# Antibody recognition of a DUF6221 family protein

The site on this DUF6221 family protein from *Micromonospora tulbaghiae* posed a problem of mixed chemistry. Acidic side chains lay next to exposed hydrophobic ones, followed by a stretch rich in small polar residues and accessible backbone groups. An antibody Fv had to cover the nonpolar surface while supplying partners for the polar groups it buried. No experiments contributed to this account: all structures and binding effects were computational predictions.

Target sequence: MTDERVLWLEKQLDATEQLAQAYLNRREREGTDRETWAYKLLVAEVDVKRRVLARHAPEDHFLHGTICTWCSTPQTGAYQSWPCPDIRDSASPYAGEPGYREQWRPAEVEAAG

Starting Fv: VH: QVQLVQSGAEVKKPGSSVKVSCKASGGTFKNLDISWVRQAPGQGLEWMGWIRVIKSLTNYAQKFQGRVIITADESSNTAYMELNSLKSEDTAVYYCAKISHIRDETTGRPRTPVFDIWGQGTMVTVSS VL: DIVLTQTPLSLPVSLGDQASISCRSSQSLLYSNGNNLLHWYLQKPGQSPKLLIYKASNRFSGVPDRFSGSGSGTDFTLKISRVEAEDLGVYFCSQINEYDRYTFGAGTKLELK

The two are predicted to dock like this:
């Protein structure tokens, strides 16, 4: 049971990792140690987002529509719609890509936070 | 296909606790939602709570909140129900049951939760 | 908590009779998605309960067509068109609410005579 929106985000994450790995796999590159570090960090960031996506999986709730299982607490009646804020943040780097849904755009962060 | 096998009968004194086990086989344990339902002798069914294993997320009936603890152990594929401060009215058969989400035949959605697979039941007797 | 009141509590029948069992809910079980979240279970003597009817009127897999469910909102009925020996036992209605919490009716014992 795989949601189209999950598949779309997974494709974006896979593409990002593939580009970073292609750079890291080149035998003789002109990059600095800092560029190598940056691509290794990018691979690690993709791994973080994969874990977020797996944890915050969508669920078709029988009364509340599509919810985030991780963010919802039935005992207190707090049901979070999917995509939750964590998924919306994870998808936001891909806002310029085909298939991005504009209603996913994260809310502005308040400066007085 | 999932099967649920429960621990054996128990006799307890008032004021003590009982912990009933429910071992699952035939599926992926971490994807299960397991409910606990009890039935006093000659009485009806009473829902106690459920656990979603993957998150250890619990939801308890108001009546049992504060006395019931439902847990799951992924290493043994076993869910547990512990009931504290036992009284004679807690004498009952305790069932675990798998929550299944039935697809709507016409639309495919929403899926509706029901109890489809039940353990065999565990008799807990509380005698003074 | 939503209270389910079943009537009668005991229903003596002869084999071949039609049987009718009522379940009344303290709150409407008809939700905005058009579904009545009322289910029926049968517990035969010495056995665990088994699902018969879900969403008021849908027979679960393997349930004979002599079983039918009807009703909406607060009033629900289970009918057995011709009672057979294997139909004897206790019938429970059950509901799930928007907080993923369940209640059961007290049961109706279908018994001979």
């Amino acid at each position: 049971m795989t949601d189209e929106r999950v598949l779309w985000l997974e494709k974006q994450l896979d593409a990002t990792e593939q580009l970073a790995q292609a750079y890291l796999n080149r035998r003789e590159r002109e990059g600095t140690d800092r560029e190598t570090w940056a691509y290794k960090l990018l691979v690690a960031e993709v791994d973080v987002k994969r874990r977020v996506l797996a944890r915050h999986a969508p669920e078709d709730h029988f009364l509340h529509g599509t919810i985030c299982t991780w963010c919802s607490t039935p005992q207190t009646g707090a049901y979070q719609s999917w995509p939750c804020p964590d998924i919306r943040d994870s998808a936001s780097p891909y806002a310029g890509e085909p298939g991005y849904r504009e209603q996913w755009r994260p809310a502005e962060v308040e400066a007085a936070g | 296909q999932v099967q649920l096998v429960q621990s054996g009968a128990e006799v307890k004194k008032p004021g003590s606790s009982v912990k009933v086990s429910c071992k699952a086989s035939g599926g992926t344990f971490k994807n299960l939602d397991i409910s606990w339902v009890r039935q006093a002798p000659g009485q009806g069914l009473e829902w106690m709570g459920w656990i979603r294993v993957i998150k250890s997320l619990t939801n308890y009936a108001q009546k049992f909140q504060g006395r019931v603890i439902i847990t799951a152990d992924e290493s043994s594929n076993t869910a547990y129900m512990e009931l504290n401060s036992l009284k004679s009215e807690d004498t009952a058969v305790y069932y675990c049951a798998k929550i299944s989400h039935i697809r709507d035949e016409t639309t495919g959605r929403p899926r509706t939760p029901v109890f489809d697979i039940w353990g065999q039941g565990t008799m807990v007797t509380v005698s003074s | 908590d939503i209270v389910l009141t079943q009537t009668p509590l005991s229903l003596p029948v002869s084999l071949g009779d039609q049987a009718s069992i009522s379940c009344r809910s303290s709150q409407s079980l008809l939700y905005s998605n058009g579904n009545n979240l009322l289910h029926w279970y049968l517990q035969k003597p010495g056995q665990s309960p088994k699902l018969l009817i879900y969403k008021a009127s849908n027979r679960f897999s393997g349930v004979p067509d002599r079983f039918s469910g009807s009703g909406s909102g607060t009033d629900f009925t289970l009918k057995i068109s011709r009672v057979e020996a294997e139909d004897l036992g206790v019938y429970f209605c059950s509901q799930i609410n928007e907080y993923d919490r369940y209640t059961f009716g007290a049961g109706t014992k279908l018994e001979l005579k």

Residues are numbered sequentially along each chain, without an antibody numbering scheme. In the starting model, heavy-chain CDR-H3 and light-chain CDR-L1 and CDR-L3 surrounded target Phe62, while heavy-chain CDR-H2 lay along the target segment from Thr69 to Pro74. Each candidate was made from the best design so far and compared with it.

1. The first candidate combined heavy-chain Leu57Val in CDR-H2 with light-chain Asp100Ser in CDR-L3, and it ranked far worse. Leu57 had rested on target Pro74, while Asp100 had hydrogen-bonded to target His61 and Tyr79 and packed against His61 and Phe62. No reliable binding mode emerged for the variant. Both swaps shortened a contacting side chain, and serine also removed a charged hydrogen-bond acceptor, but their effects could not be separated. The starting design was retained.

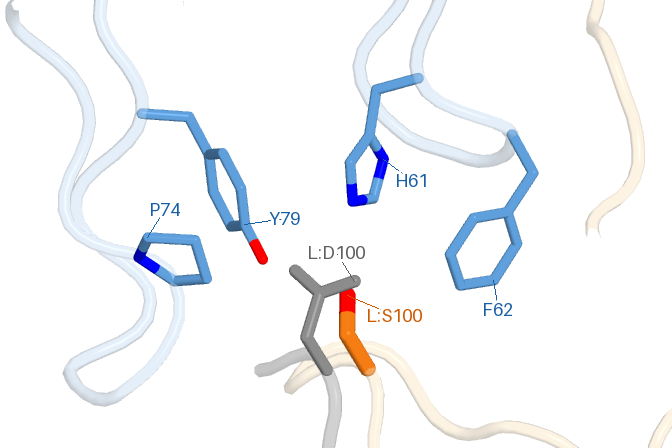
Light-chain Asp100Ser is shown with target His61, Phe62, Pro74 and Tyr79, with the old side chain in gray, the new one in orange and target residues in blue. Each close-up shows one of several predicted models, with close polar atoms joined by dashes; the text goes by what most predictions agree on, which may be fewer bonds.

2. With light-chain Asp100Glu, predicted binding was improved. Glutamate kept the hydrogen bonds to target His61 and Tyr79 and the packing on Phe62, and exchanged packing on His61 for contact with Pro74. The extra methylene probably let the carboxylate serve the same partners while covering neighboring nonpolar surface. Elsewhere, light-chain Tyr99 and Arg101 gained packing on target Thr76 and Gln75, respectively. The salt bridge from heavy-chain Arg52 to target Glu59 was lost, as were hydrogen bonds from the heavy-chain framework to target Gln75. This candidate became the best design so far.

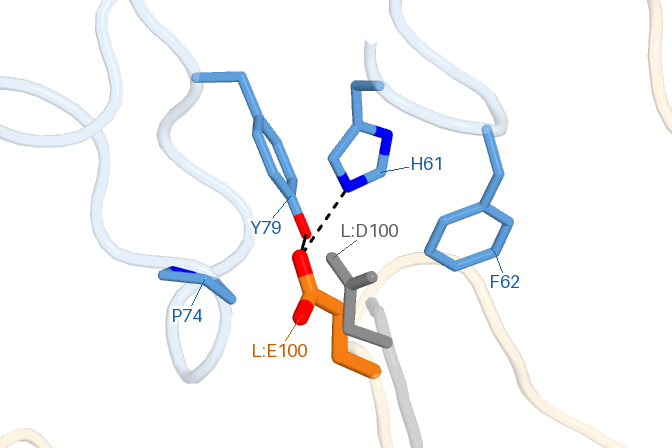
Light-chain Asp100Glu is shown with target His61, Phe62, Pro74 and Tyr79.

3. Heavy-chain Pro110Asn, in CDR-H3, left predicted binding essentially unchanged. Proline had packed against target Phe62, whereas asparagine only grazed Asp60, His61 and Phe62. The proline contact was apparently dispensable, perhaps because several other residues still enclosed the aromatic ring. The swap was not adopted at this stage.

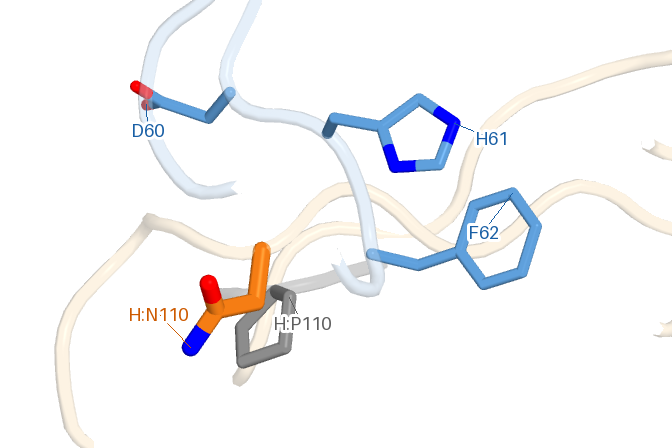
Heavy-chain Pro110Asn is shown with target Asp60, His61 and Phe62.

4. Heavy-chain Asn59Val, in CDR-H2, was expected to hurt. In the best design so far, asparagine lay against target Gln75; valine packed on Pro74 instead. New backbone hydrogen bonds appeared, from heavy-chain Thr58 to target Gln75 and from light-chain Glu98 to target His64, but light-chain Tyr99 and Arg101 lost their recently gained packing. A polar amide may have suited the neighborhood of Gln75 better than a branched hydrocarbon. Asn59 was kept.

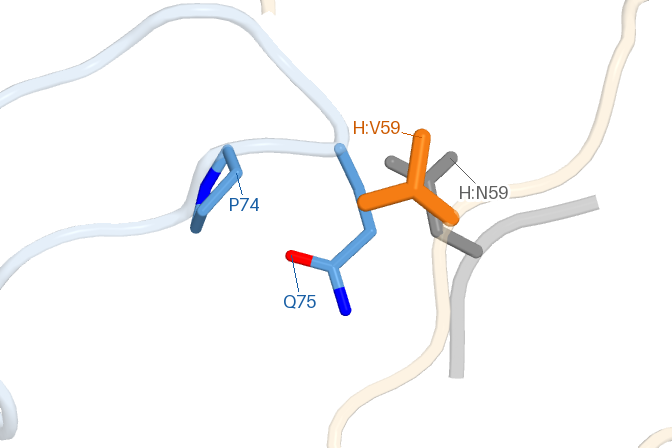
Heavy-chain Asn59Val is shown with target Pro74 and Gln75.

5. The candidate with light-chain Ile96Phe, in CDR-L3, was expected to be a weaker binder. Isoleucine had formed part of the hydrophobic wall around target Phe62, and with phenylalanine the complex could not be modelled with confidence. Aromatic rings often pack well together, but this space was probably too tight or differently shaped. Isoleucine stayed.

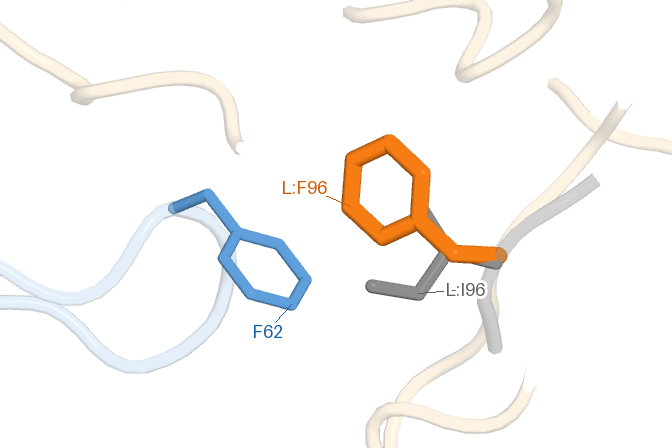
Light-chain Ile96Phe is shown with target Phe62.

6. Light-chain Glu100Phe sharply reduced predicted binding. No dependable pose was found to replace the one in which glutamate bridged target His61 and Tyr79. A phenyl ring could in principle cover target Phe62 and Pro74, but it could not take over those hydrogen bonds. This single swap suggested that the position needed polar pairing, limited bulk or both, and Glu100 was retained.

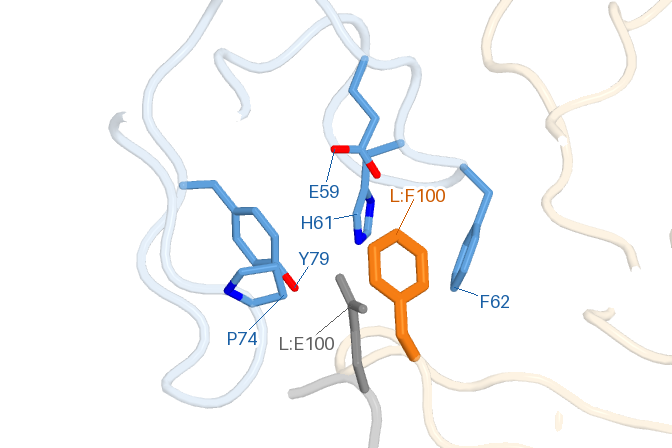
Light-chain Glu100Phe is shown with target Glu59, His61, Phe62, Pro74 and Tyr79.

7. Heavy-chain Arg109Phe/Pro113Trp, both in CDR-H3, ranked far worse. Arginine had packed on target Asp60 and formed a salt bridge with it, and proline had lain against target Phe62. The variant had no convincing placement on the target. Removing a positive charge beside an acidic residue and crowding Phe62 with an indole were both plausible causes. Neither swap was carried forward.

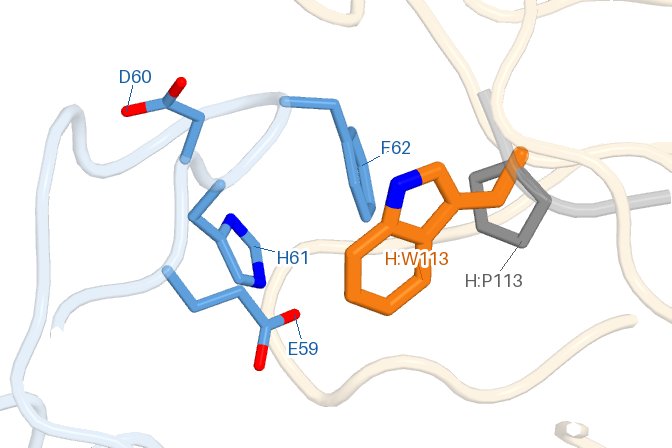
Heavy-chain Pro113Trp is shown with target Glu59, Asp60, His61 and Phe62.

8. Heavy-chain Asn59Val/Pro113Ile was combined with light-chain Glu100Asn, and predicted binding was greatly reduced. The original residues had contacted target Gln75, Phe62 and the His61–Tyr79 pair, respectively, and the new pose was too uncertain to interpret. Valine had already been unfavorable alone. Isoleucine removed proline's backbone constraint, and asparagine offered less reach than glutamate and no charge, so any of the swaps could have contributed. All were discarded.

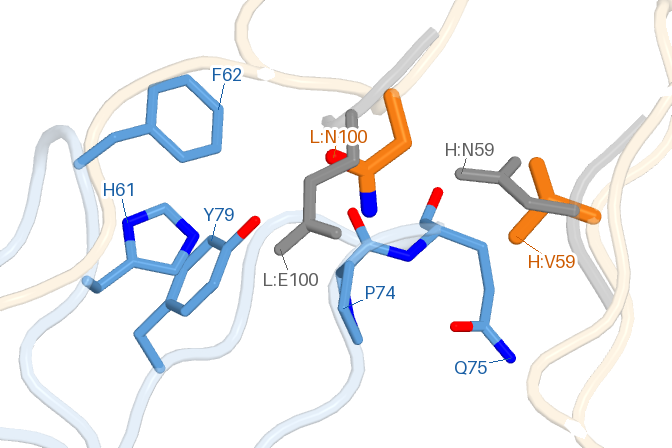
Light-chain Glu100Asn and heavy-chain Asn59Val are shown on the earlier design's pose with target His61, Phe62, Pro74, Gln75 and Tyr79.

9. Heavy-chain Pro113Ile together with light-chain Glu98Trp/Arg101Asn gave a candidate expected to be a much weaker binder. Besides the proline's packing on target Phe62, the swaps put two CDR-L3 interactions at risk: the Glu98 backbone had hydrogen-bonded to target Tyr79, and Arg101 had packed on target Gln75 and bonded to its backbone. No trustworthy complex was obtained. Asparagine may have been too short to replace arginine, although no individual cause was established. The best design so far stood.

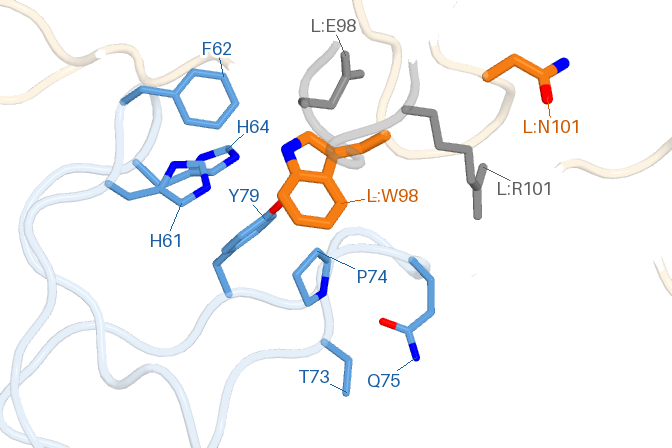
Light-chain Glu98Trp/Arg101Asn is shown on the earlier design's pose with target His61, Phe62, His64, Thr73, Pro74, Gln75 and Tyr79.

10. Heavy-chain Ile54Phe/Arg109Lys/Pro110Asn, spanning CDR-H2 and CDR-H3, improved predicted binding. Ile54 had made no consistent target contact, whereas phenylalanine reached target Arg55 and Trp70, whose flat side-chain groups can suit an aromatic partner. Lys109 still packed on target Asp60 but formed no salt bridge, and Asn110 again made only glancing contact. The added aromatic packing was a plausible source of the gain, but it was not tested alone. All three swaps were carried forward.

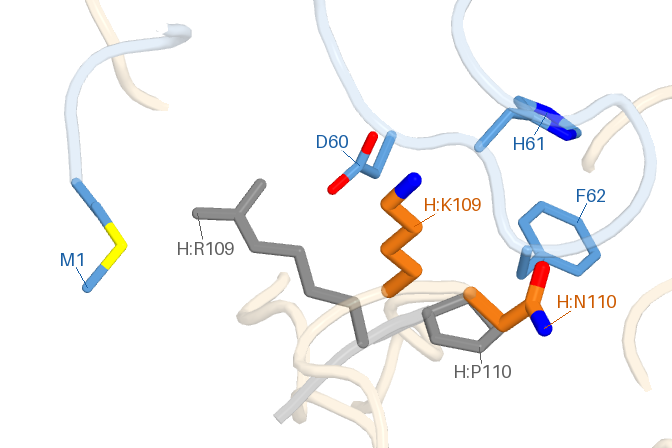
Heavy-chain Arg109Lys/Pro110Asn is shown with target Met1, Asp60, His61 and Phe62.

11. Heavy-chain Leu57Glu was expected to help. Both side chains packed on target Gln75, so the direct contact explained little, although a carboxylate may have suited this polar surface better. Nearby, heavy-chain Phe54 moved its packing from target Arg55 to Thr69, and heavy-chain Lys55 gained packing and a hydrogen bond to the backbone at Thr69. Light-chain Arg101 lost its packing on target Gln75. The benefit may have come from a better seating of CDR-H2, and Glu57 was adopted.

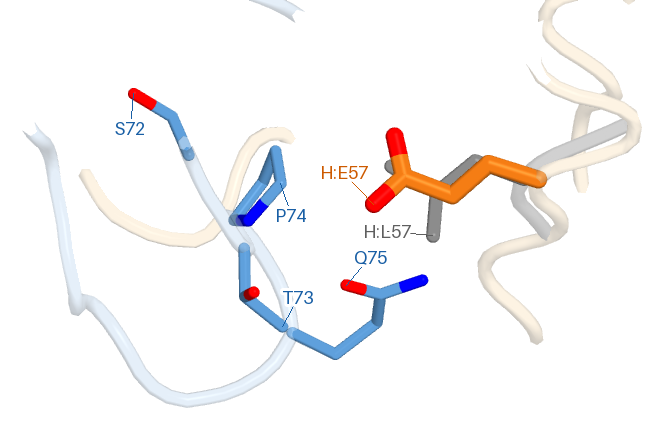
Heavy-chain Leu57Glu is shown with target Ser72, Thr73, Pro74 and Gln75.

12. After light-chain Tyr99Lys, in CDR-L3, predicted binding was about the same. Tyrosine had covered target Thr76 and Gly77, while lysine touched only Gly77. The light-chain Glu98 backbone gained a hydrogen bond to target His64, and the heavy-chain Thr58 backbone lost one to target Gln75. The aromatic ring therefore seemed inessential here, but lysine offered no advantage and Tyr99 remained.

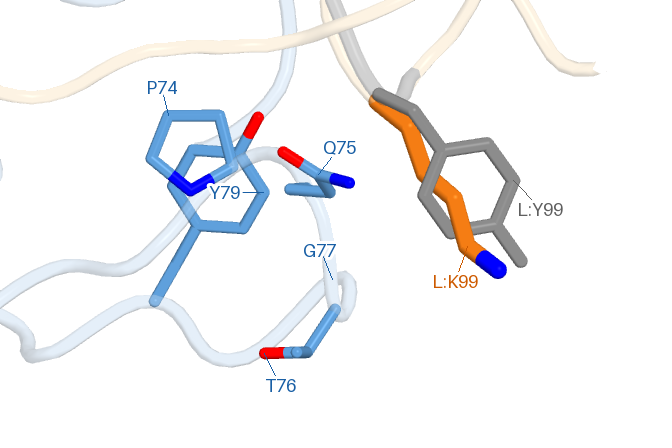
Light-chain Tyr99Lys is shown with target Pro74, Gln75, Thr76, Gly77 and Tyr79.

13. The pairing of heavy-chain His101Lys in CDR-H3 with light-chain Asn35Gln in CDR-L1 ranked better. Histidine had scarcely reached target Glu59, whereas the longer, positively charged lysine formed a salt bridge with it. Gln35 brushed target Phe62, where asparagine had made no steady contact. A backbone hydrogen bond to target Asp60 also passed from heavy-chain Asn110 to Arg111. Charge pairing offered the most evident explanation, although the swaps were not separated. Both entered the best design so far.

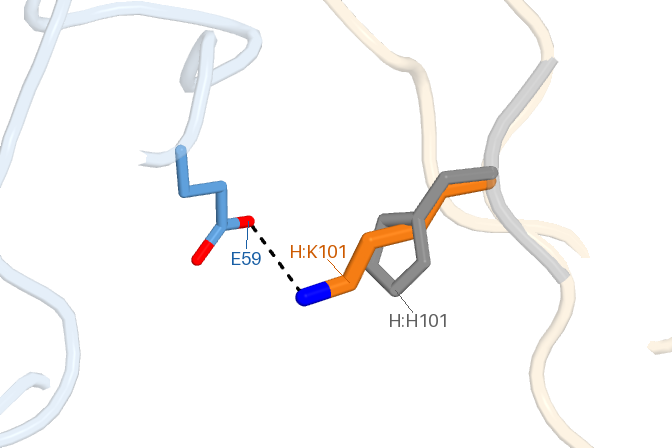
Heavy-chain His101Lys is shown with target Glu59.

14. Heavy-chain Glu57Leu, a return to the original residue, reduced predicted binding. Packing on target Gln75 persisted, but heavy-chain Phe54 shifted from target Thr69 back to Arg55. The hydrogen bond from heavy-chain Lys55 to the target Thr69 backbone disappeared, as did that from the heavy-chain Thr58 backbone to target Gln75. This near mirror image of candidate 11 supported the inference that glutamate acted through the placement of its loop. Glu57 was kept.

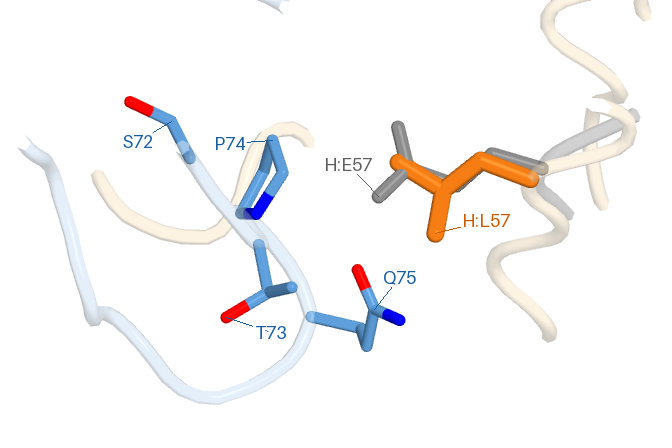
Heavy-chain Glu57Leu is shown with target Ser72, Thr73, Pro74 and Gln75.

15. Light-chain Leu37Lys, in CDR-L1, ranked worse. Leucine had packed against both target Phe62 and Leu63, whereas lysine retained only Phe62. The swap probably thinned the hydrophobic contact and placed a charge where it was poorly compensated. Leu37 was retained.

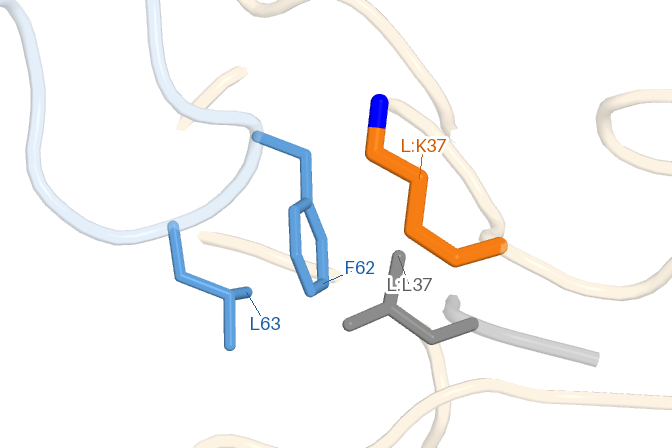
Light-chain Leu37Lys is shown with target Phe62 and Leu63.

The best design overall was candidate 13, which ranked far better than the start and had a confidently modelled interface. It carried heavy-chain Ile54Phe/Leu57Glu/His101Lys/Arg109Lys/Pro110Asn and light-chain Asn35Gln/Asp100Glu.

Final Fv: VH: QVQLVQSGAEVKKPGSSVKVSCKASGGTFKNLDISWVRQAPGQGLEWMGWIRVFKSETNYAQKFQGRVIITADESSNTAYMELNSLKSEDTAVYYCAKISKIRDETTGKNRTPVFDIWGQGTMVTVSS VL: DIVLTQTPLSLPVSLGDQASISCRSSQSLLYSNGQNLLHWYLQKPGQSPKLLIYKASNRFSGVPDRFSGSGSGTDFTLKISRVEAEDLGVYFCSQINEYERYTFGAGTKLELK

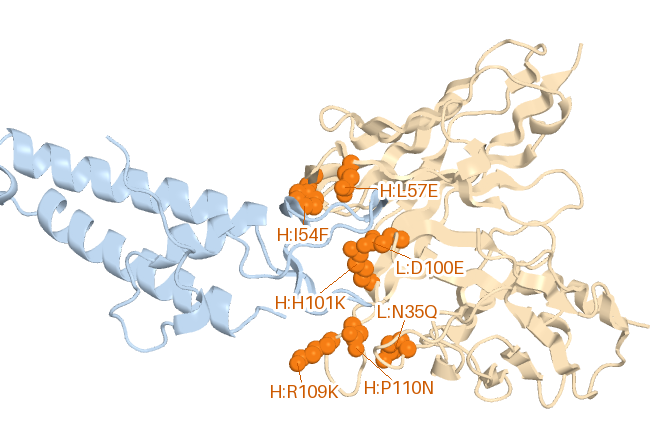
The whole final complex is shown with the target in pale blue, the binder in pale orange and side chains that differ from the start as orange spheres.

Taken together, the predictions favored a compact hydrophobic enclosure for target Phe62 and Leu63, built from light-chain Tyr31, Leu37 and Ile96 and heavy-chain Pro113. Beside it, they favored glutamate at light-chain position 100, long enough to bridge target His61 and Tyr79 while touching Pro74. Polar residues were preferred near target Gln75, namely heavy-chain Glu57 and Asn59, with light-chain Arg101 bonding to the target backbone. Heavy-chain Lys55 likewise bound backbone groups along target Thr69 to Ser72. An aromatic heavy-chain residue 54 near target Trp70 and a lysine at heavy-chain position 101 facing target Glu59 were favored as parts of combined swaps, while heavy-chain position 110 and light-chain position 99 tolerated change.

The predictions disfavored aromatic bulk at light-chain positions 96 and 100, lysine at light-chain position 37, and the aliphatic residues tried at heavy-chain positions 57 and 59. Every candidate that replaced heavy-chain Pro113 or removed the light-chain carboxylate at position 100 also ranked far worse, although the proline was never changed alone.